# Fitting a nanobody to a helical surface of phosphoribosylglycinamide formyltransferase

A helical surface that mixes hydrocarbon with charge sets a binder a difficult chemical problem. Covering leucine, isoleucine and valine releases ordered water, but covering the glutamates beside them is costly unless their hydrogen bonds are replaced. The site considered here is of this kind. It belongs to a phosphoribosylglycinamide formyltransferase from Myxococcota, whose sequence below may represent a single domain.

Target sequence: MSDDLLGRVRAIIEALPETSEKLSHGSPTWWGGKRTFATFHSGSYDEGRPGVWIKLPEGAQEDLIATDPDRFYRPKYLGHKGWVGVRLVPRANWAEVESLLVEGYTTVAPKRALDQLK

Starting nanobody: QVQLVESGGGVVQPGRSLRLSCAASGFKFGFRRTGWYRQAPGKQRELVARISGILGDTNYADSVKGRFTISRDNSKNTMYLQMNSLKPEDTAVYYCAALRFGLSPDDPDYWGQGTQVTVSS

The predicted pose of the binder on its target:
Amino acid sequence: MSDDLLGRVRAIIEALPETSEKLSHGSPTWWGGKRTFATFHSGSYDEGRPGVWIKLPEGAQEDLIATDPDRFYRPKYLGHKGWVGVRLVPRANWAEVESLLVEGYTTVAPKRALDQLK
Amino acid sequence: QVQLVESGGGVVQPGRSLRLSCAASGFKFGFRRTGWYRQAPGKQRELVARISGILGDTNYADSVKGRFTISRDNSKNTMYLQMNSLKPEDTAVYYCAALRFGLSPDDPDYWGQGTQVTVSS
Repeated sequence: MSDDLLGRVRAIIEALPETSEKLSHGSPTWWGGKRTFATFHSGSYDEGRPGVWIKLPEGAQEDLIATDPDRFYRPKYLGHKGWVGVRLVPRANWAEVESLLVEGYTTVAPKRALDQLK
Repeated sequence: QVQLVESGGGVVQPGRSLRLSCAASGFKFGFRRTGWYRQAPGKQRELVARISGILGDTNYADSVKGRFTISRDNSKNTMYLQMNSLKPEDTAVYYCAALRFGLSPDDPDYWGQGTQVTVSS
């Protein structure tokens, strides 16, 4: 059923104010205003497993990986900046993915956009 | 400041219906996971129904499936619980809750004050 993983990620992000999507190094990438907060990878950086990389507040990457290293990982290139990789296979928890994407968005979006969520 | 206010509780006969409402301030239902919980006397608070913010996916406790429906009207920033075919065992204080973002997305973060539902013959 979930073979359109990118489409589901995209649907979540497009509902958030002032987001945009562009390819970055061949991967769909999203901005909240002027800063990136998410990028989708079809599997080339995680042994063929699709995932979404999300910018999160300090400490969240380590906590998520400690909680569930099968679903959360330190992504290449961005892991040193606190981004977390979220595996979307074999079965994504879409309530969790949505929650993390909104959290990531709130770390970068301008105040006027954040006020629309209130 | 997140605030949640329930309304619509009351005393009804078995088999009747009620609709609970939850008005929110400080967040919008369309962007946050939320749910209804209930606590019967002498029991722990239990999940009744959850709805995801953006995707709108729902989840129900087995005891209410087919009888209760969670919904929301994002333009009014209000969440609802339609309770049909009420039974005496549905008697409880009903709470709306906003769930955590991030690390513990199924855990309640904020609660309303509750509204009493009493189903008695």

Residues are numbered sequentially along each chain, without an antibody numbering scheme. Each step edits the current lead, the best nanobody so far, in or beside its binding loops, CDR1, CDR2 and CDR3. Every structure, and every rise, fall or tie in rank, is a computed estimate rather than a measurement.

## 1. Phenylalanine 27 and arginine 100

Changing phenylalanine 27 to glutamine and arginine 100 to threonine ranks the design far lower than the start. Phe27 in CDR1 only grazes target Leu117 and Lys118, as Arg100 in CDR3 does target Ser99, yet the variant has no reliable placement. Such light contacts do not explain the loss; either residue may support the shape of its loop.

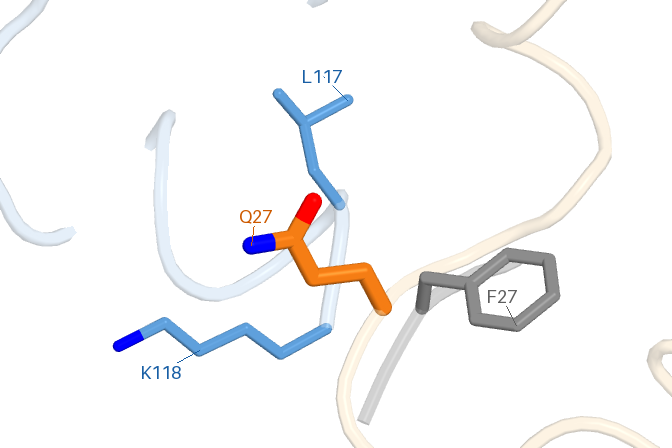
Phenylalanine 27 to glutamine near target Leu117 and Lys118, with the old side chain gray, the new one orange and target residues blue. These views use one predicted model apiece and draw its polar contacts as dashes; the discussion ignores those that don't recur across predictions.

## 2. Phenylalanine 31

The single edit phenylalanine 31 to leucine ranks far lower. In the current lead, this CDR1 ring rests against target Leu16 and Leu117, and with leucine the arrangement of the complex becomes uncertain. Both side chains are nonpolar, so the reach or flat face of the ring probably matters.

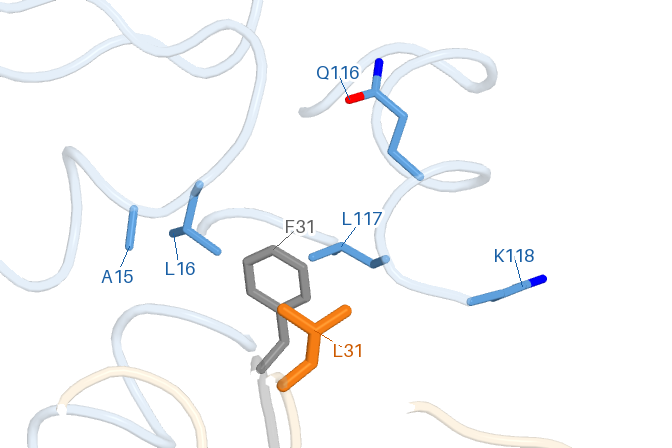
Phenylalanine 31 to leucine beside target Ala15, Leu16 and Leu117.

## 3. Lysine 28 and isoleucine 54

With lysine 28 to phenylalanine and isoleucine 54 to asparagine, the design ranks much lower. Lys28 in CDR1 hydrogen-bonds to the backbone of target Gln116 and Leu117 and lies along Leu117 and Lys118. Ile54 in CDR2 nestles among target Ile12, Ala15, Leu16 and Glu98. The variant yields no dependable complex. An amide plausibly suits that largely nonpolar patch poorly, but either edit could be responsible.

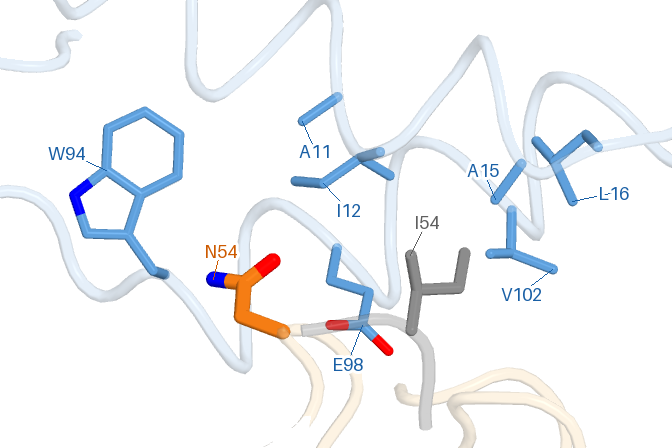
Isoleucine 54 to asparagine, overlaid on the earlier pose, among target Ile12, Ala15, Leu16 and Glu98.

## 4. Arginine 33

Arginine 33 to proline leaves the rank about the same and is not kept. The CDR1 arginine leans on target Ala95, whereas proline finds no lasting partner. Binder Leu103 also loses target Asp63, and binder Pro105 loses target Glu96, which suggests that these contacts contribute little.

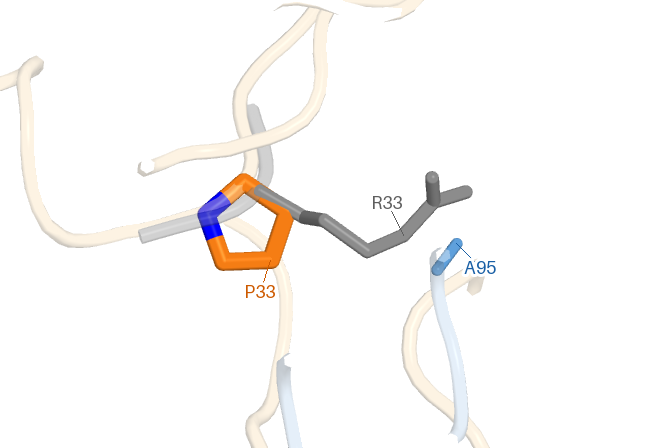
Arginine 33 to proline next to target Ala95.

## 5. Phenylalanine 31

A far lower rank follows the edit phenylalanine 31 to methionine. The ring's packing against target Leu16 and Leu117 gives way to an unresolved interface. Methionine is longer and more flexible than leucine but also fails to substitute, strengthening the inference that this patch prefers a rigid aromatic surface.

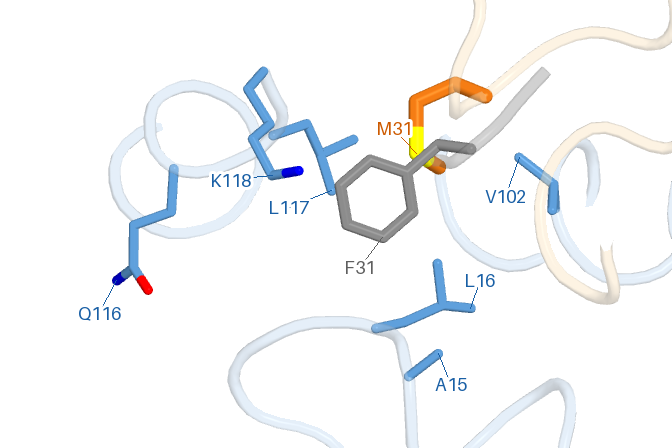
Phenylalanine 31 to methionine with target Leu16, Val102 and Leu117.

## 6. Phenylalanine 101 and leucine 103

Together, phenylalanine 101 to tyrosine and leucine 103 to asparagine rank higher, and both CDR3 edits enter the current lead. Tyr101 preserves the ring's contact with target Val102. Asn103 stays against target Leu64 but gives up leucine's contact with target Asp63. Greater polarity may suit these acidic surroundings, although the contacts offer no clear cause and neither edit can be credited alone.

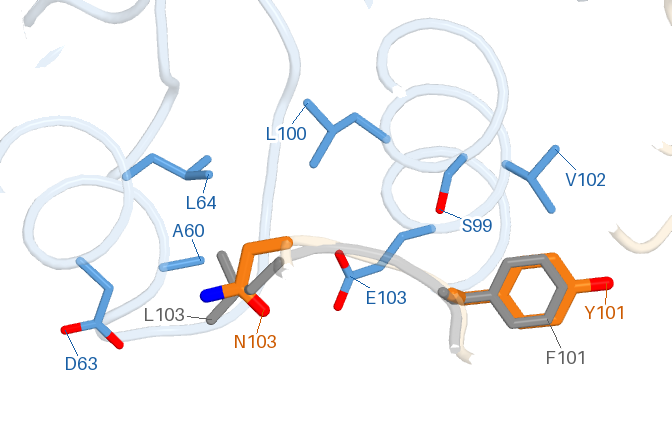
Leucine 103 to asparagine and phenylalanine 101 to tyrosine, with target Asp63, Leu64, Val102 and Glu103.

## 7. Glycine 26, glycine 53 and arginine 100

Combining glycine 26 to tyrosine, glycine 53 to asparagine and arginine 100 to tyrosine ranks far below the new lead. Gly26 and Arg100 merely brush target Lys118 and Ser99, respectively, while the backbone of Gly53 in CDR2 hydrogen-bonds to target Glu98. The variant cannot be placed with confidence. A side chain at position 53 might disturb that bond, though the other edits may also contribute.

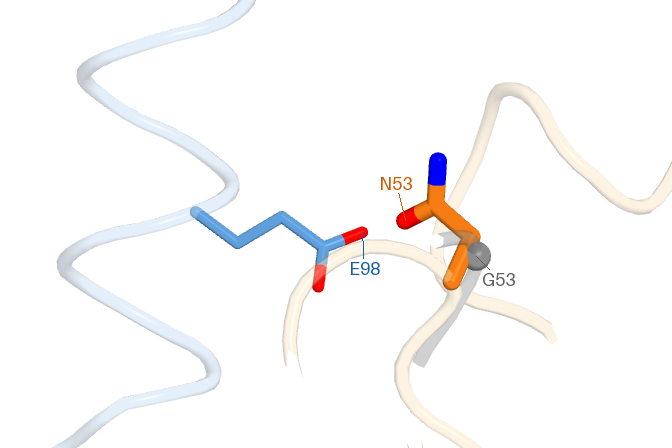
Glycine 53 to asparagine, superimposed on the earlier pose, beside target Glu98.

## 8. Phenylalanine 31 and tyrosine 101

The pair phenylalanine 31 to valine and tyrosine 101 to methionine ranks much lower. It removes the ring covering target Leu16 and Leu117 along with the ring on target Val102, and no settled complex emerges. Given steps 2 and 5, the short valine could be enough to explain this, so little can be inferred about methionine.

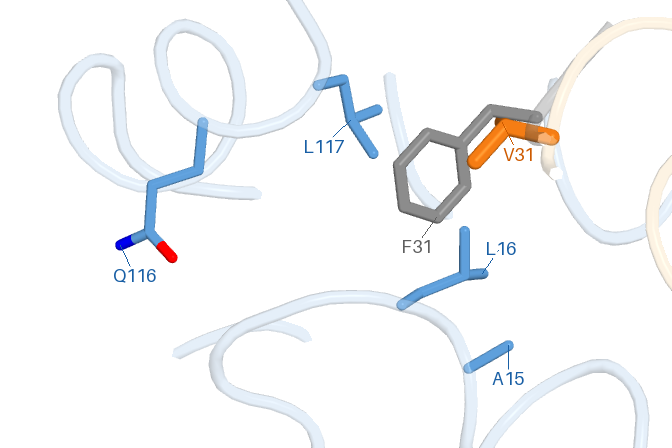
Phenylalanine 31 to valine near target Ala15, Leu16, Gln116 and Leu117.

## 9. Phenylalanine 27 and tyrosine 101

After phenylalanine 27 to tyrosine and tyrosine 101 to histidine, the rank is far lower. Phe27 sits at the fringe of target Leu117 and Lys118, Tyr101 covers target Val102, and the variant's position is uncertain. The smaller, more polar histidine may cover valine poorly, or the added hydroxyl may unsettle CDR1; this step cannot separate the two.

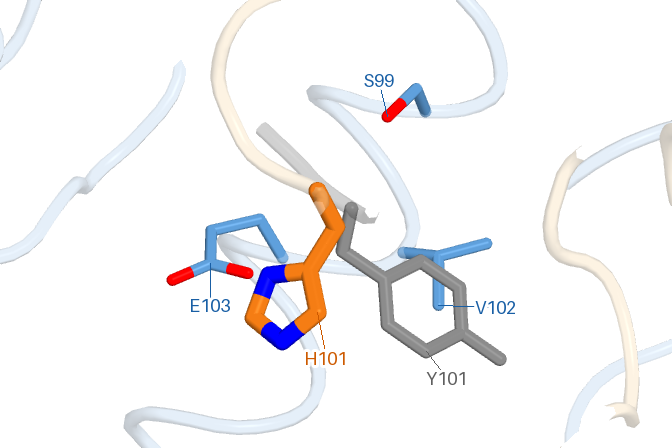
Tyrosine 101 to histidine beside target Ser99, Val102 and Glu103.

## 10. Glycines 53 and 102

Editing glycine 53 to lysine and glycine 102 to leucine sends the design far lower in rank. Both glycines form backbone hydrogen bonds, Gly53 to target Glu98 and Gly102 in CDR3 to target Ser99. The variant lacks a credible docked arrangement, perhaps because a new side chain keeps one or both loops from approaching the helix.

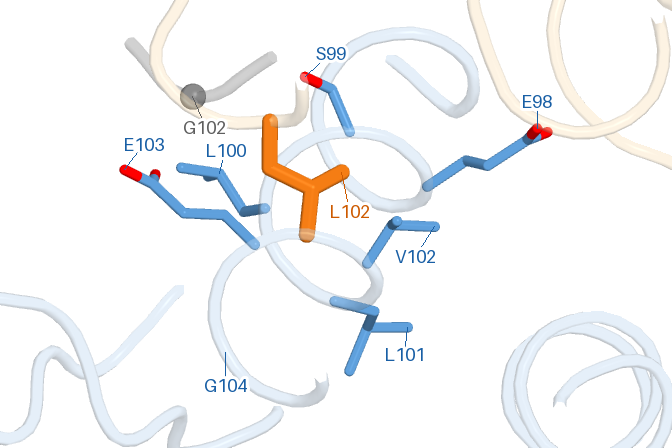
Glycine 102 to leucine, overlaid on the earlier pose, against target Glu98, Ser99, Val102 and Glu103.

## 11. Serine 52 and leucine 55

The design carrying serine 52 to leucine and leucine 55 to tyrosine ranks much lower. Ser52 only skims target Glu98, whereas Leu55 meets target Ile12 and hydrogen-bonds to Glu98 through its backbone. Both edits enlarge CDR2 residues near this glutamate, and either might account for the poorly defined complex that results.

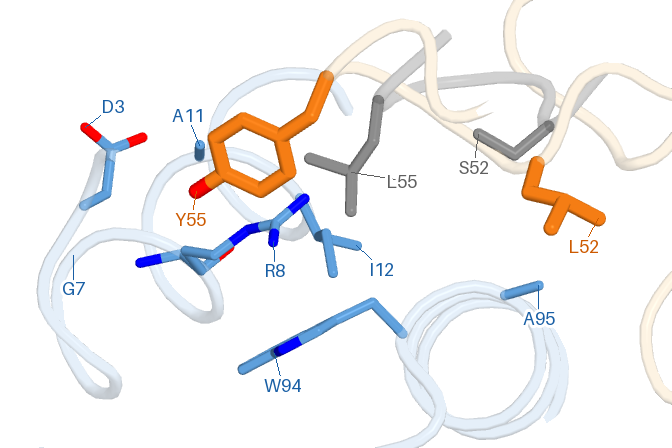
Leucine 55 to tyrosine and serine 52 to leucine, set on the earlier pose, with target Arg8, Ile12, Trp94 and Ala95.

## 12. Glycine 53

On its own, glycine 53 to arginine ranks far lower. Where glycine offers its backbone to target Glu98, arginine leaves no trustworthy interface, despite a charge that complements glutamate. Together with the asparagine and lysine variants, this suggests that the position needs glycine's small size or backbone freedom.

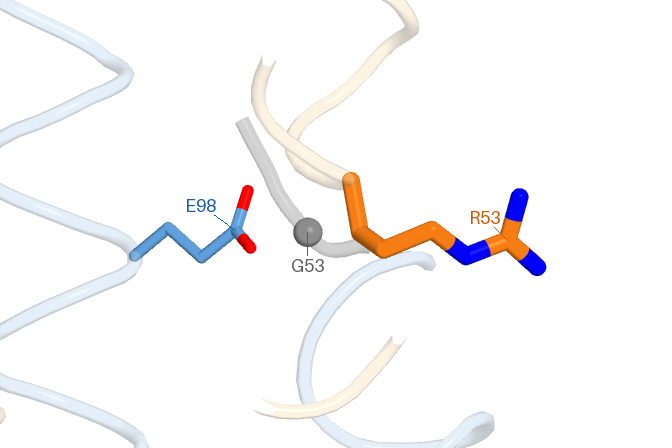
Glycine 53 to arginine, superimposed on the earlier pose, near target Glu98.

## 13. Leucine 55

Leucine 55 to tyrosine, now made alone, ranks much lower. Leucine's contacts with target Ile12 and Glu98 are replaced by an uncertain placement, so this edit is sufficient to reproduce the loss in step 11. One possibility is that tyrosine's projecting polar hydroxyl is hard to accommodate near Ile12.

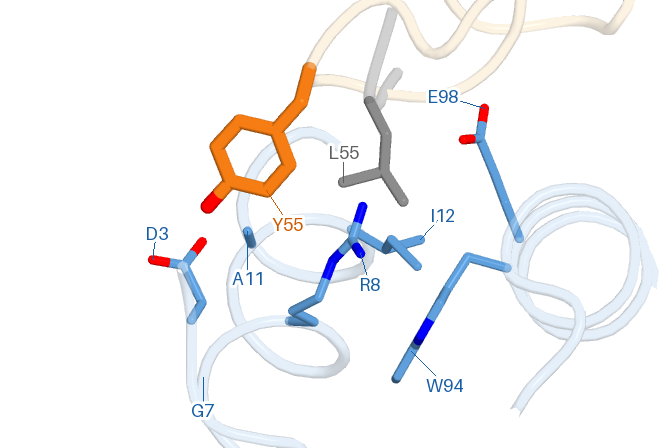
Leucine 55 to tyrosine, overlaid on the earlier pose, among target Arg8, Ala11, Ile12 and Trp94.

## 14. Serine 104

With serine 104 to valine, the design ranks far higher and becomes the current lead. The CDR3 serine has no persistent partner, but valine settles against target Leu64, Phe72, Glu96 and Leu100. Replacing a hydroxyl with a compact branched hydrocarbon probably lets the loop fill a mostly nonpolar hollow.

Neighbouring contacts shift as well. Binder Tyr101 gains target Glu103, Thr106 and Leu117, while binder Asn103 and Pro105 release target Leu64 and Glu96, respectively. The single edit thus appears to reseat the loop.

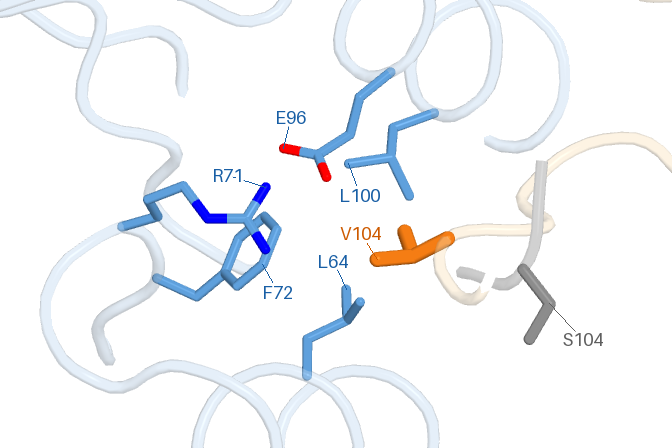
Serine 104 to valine among target Leu64, Phe72, Glu96 and Leu100.

## 15. Glycine 30, tyrosine 101 and aspartate 107

The combination of glycine 30 to leucine, tyrosine 101 to leucine and aspartate 107 to glutamate ranks roughly level with the current lead and is set aside. Leu30 in CDR1 gains a faint contact with target Glu98, and position 107 in CDR3 remains unengaged. Binder Leu101 holds target Val102 and Glu103 but not Thr106 or Leu117. Binder Asn103 loses a backbone hydrogen bond to target Ser99, and Val104 loses target Leu100. A ring at position 101 seems dispensable here, although the other edits could mask a cost.

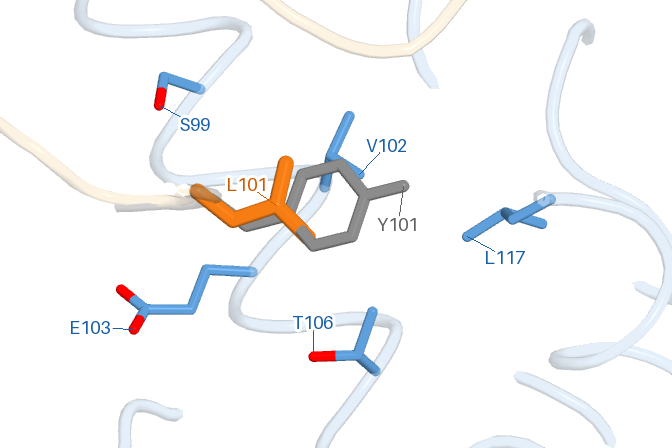
Tyrosine 101 to leucine with target Val102, Glu103, Thr106 and Leu117.

## 16. Glycine 30, proline 105 and aspartate 107

A higher rank results from glycine 30 to leucine, proline 105 to serine and aspartate 107 to glutamate, and all are carried forward. Leu30 again just reaches target Glu98, positions 105 and 107 have no stable target partner before or after, and binder Tyr101 loses target Leu117. The contacts do not explain the gain. The advantage over step 15 could come from retaining tyrosine, introducing serine, or both.

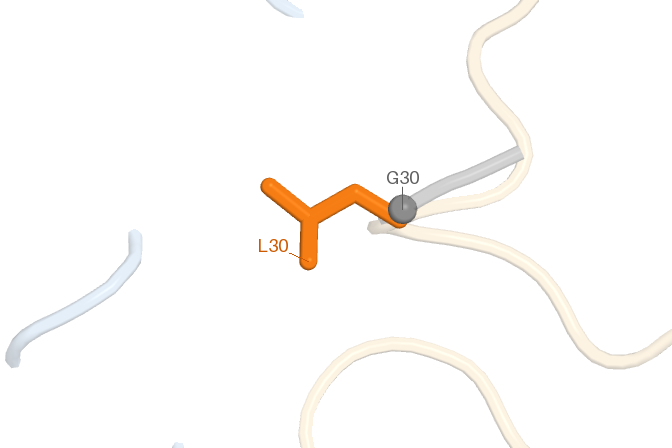
Glycine 30 to leucine, with no target residue near enough to be drawn.

## 17. Glycine 26, lysine 28 and leucine 55

Introducing glycine 26 to lysine, lysine 28 to arginine and leucine 55 to lysine ranks the design far lower. Gly26 lies at the edge of target Lys118, Lys28 bonds to the target's terminal backbone, and Leu55 now rests on target Ile12 and Trp94. No reliable complex is obtained. A charge against those nonpolar side chains is a plausible cause, but it is not tested alone.

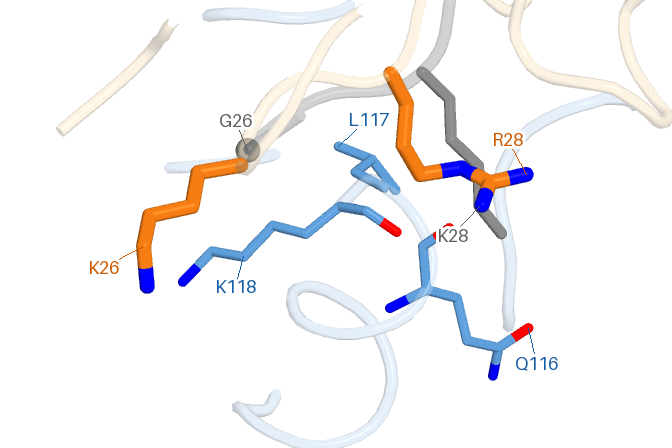
Lysine 28 to arginine and glycine 26 to lysine, set on the earlier pose, beside target Gln116, Leu117 and Lys118.

## 18. Arginine 33, isoleucine 54 and leucine 55

The rank is essentially unchanged by arginine 33 to glutamine, isoleucine 54 to valine and leucine 55 to phenylalanine, so the current lead stands. Gln33 scarcely reaches target Ala95, and Val54 keeps isoleucine's contacts except target Leu16. Phe55 adds target Arg8 and Ala11 to Ile12 and Trp94 but loses the backbone bond to Glu98.

Elsewhere, binder Phe31 gains target Ala15 and Tyr101 regains target Leu117, while Lys28 and Ser52 lose their packing against target Leu117 and Ala95, respectively. These gains and losses may cancel. Tolerance of phenylalanine points to the hydroxyl as the problem in step 13, although the surrounding sequence differs.

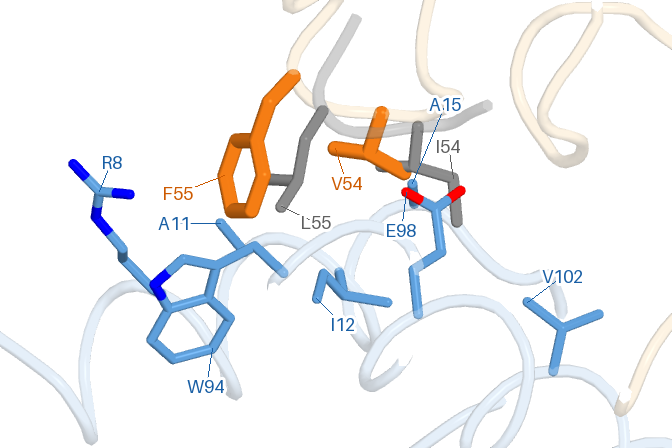
Isoleucine 54 to valine and leucine 55 to phenylalanine among target Arg8, Ile12, Trp94 and Glu98.

## The resulting design and the preferences of the site

The best design is that of step 16, which ranks far higher than the start and has a confidently predicted interface. It carries Tyr101 and Asn103 from step 6, Val104 from step 14, and Leu30, Ser105 and Glu107 from step 16.

Final nanobody: QVQLVESGGGVVQPGRSLRLSCAASGFKFLFRRTGWYRQAPGKQRELVARISGILGDTNYADSVKGRFTISRDNSKNTMYLQMNSLKPEDTAVYYCAALRYGNVSDEPDYWGQGTQVTVSS

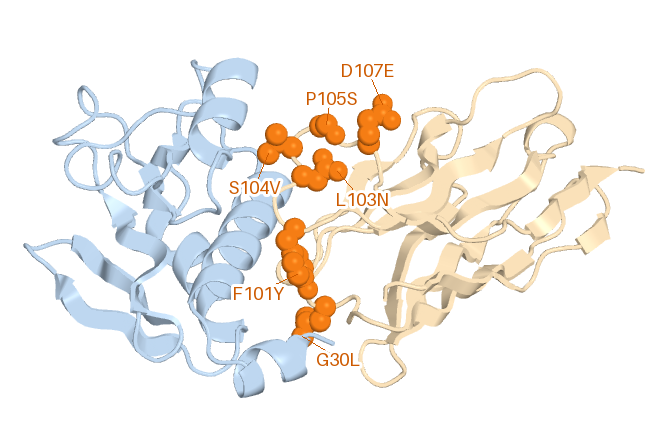
The final complex, with the target pale blue, the binder pale orange and side chains that differ from the start as orange spheres.

The predictions favor nonpolar anchors on all three loops. CDR1 is best served by aromatic Phe31 against target Leu16 and Leu117, with Lys28 bonding to the target's terminal backbone. CDR2 suits hydrocarbon side chains at positions 54 and 55, around target Ile12. In CDR3, tyrosine or another largely nonpolar residue at 101 covers target Val102, and a compact valine at 104, against target Leu64 and Leu100, gives the clearest predicted gain.

Between these anchors, the predictions favor keeping binder Gly53 and, on weaker evidence, Gly102, whose backbones bond to target Glu98 and Ser99. They disfavor nonaromatic replacements at 31, a side chain at 53 and tyrosine at 55. Combined edits also caution against polar or charged residues at 54 and 55, and against altering binder Phe27 or Arg100, whereas position 33 appears to leave room for variation.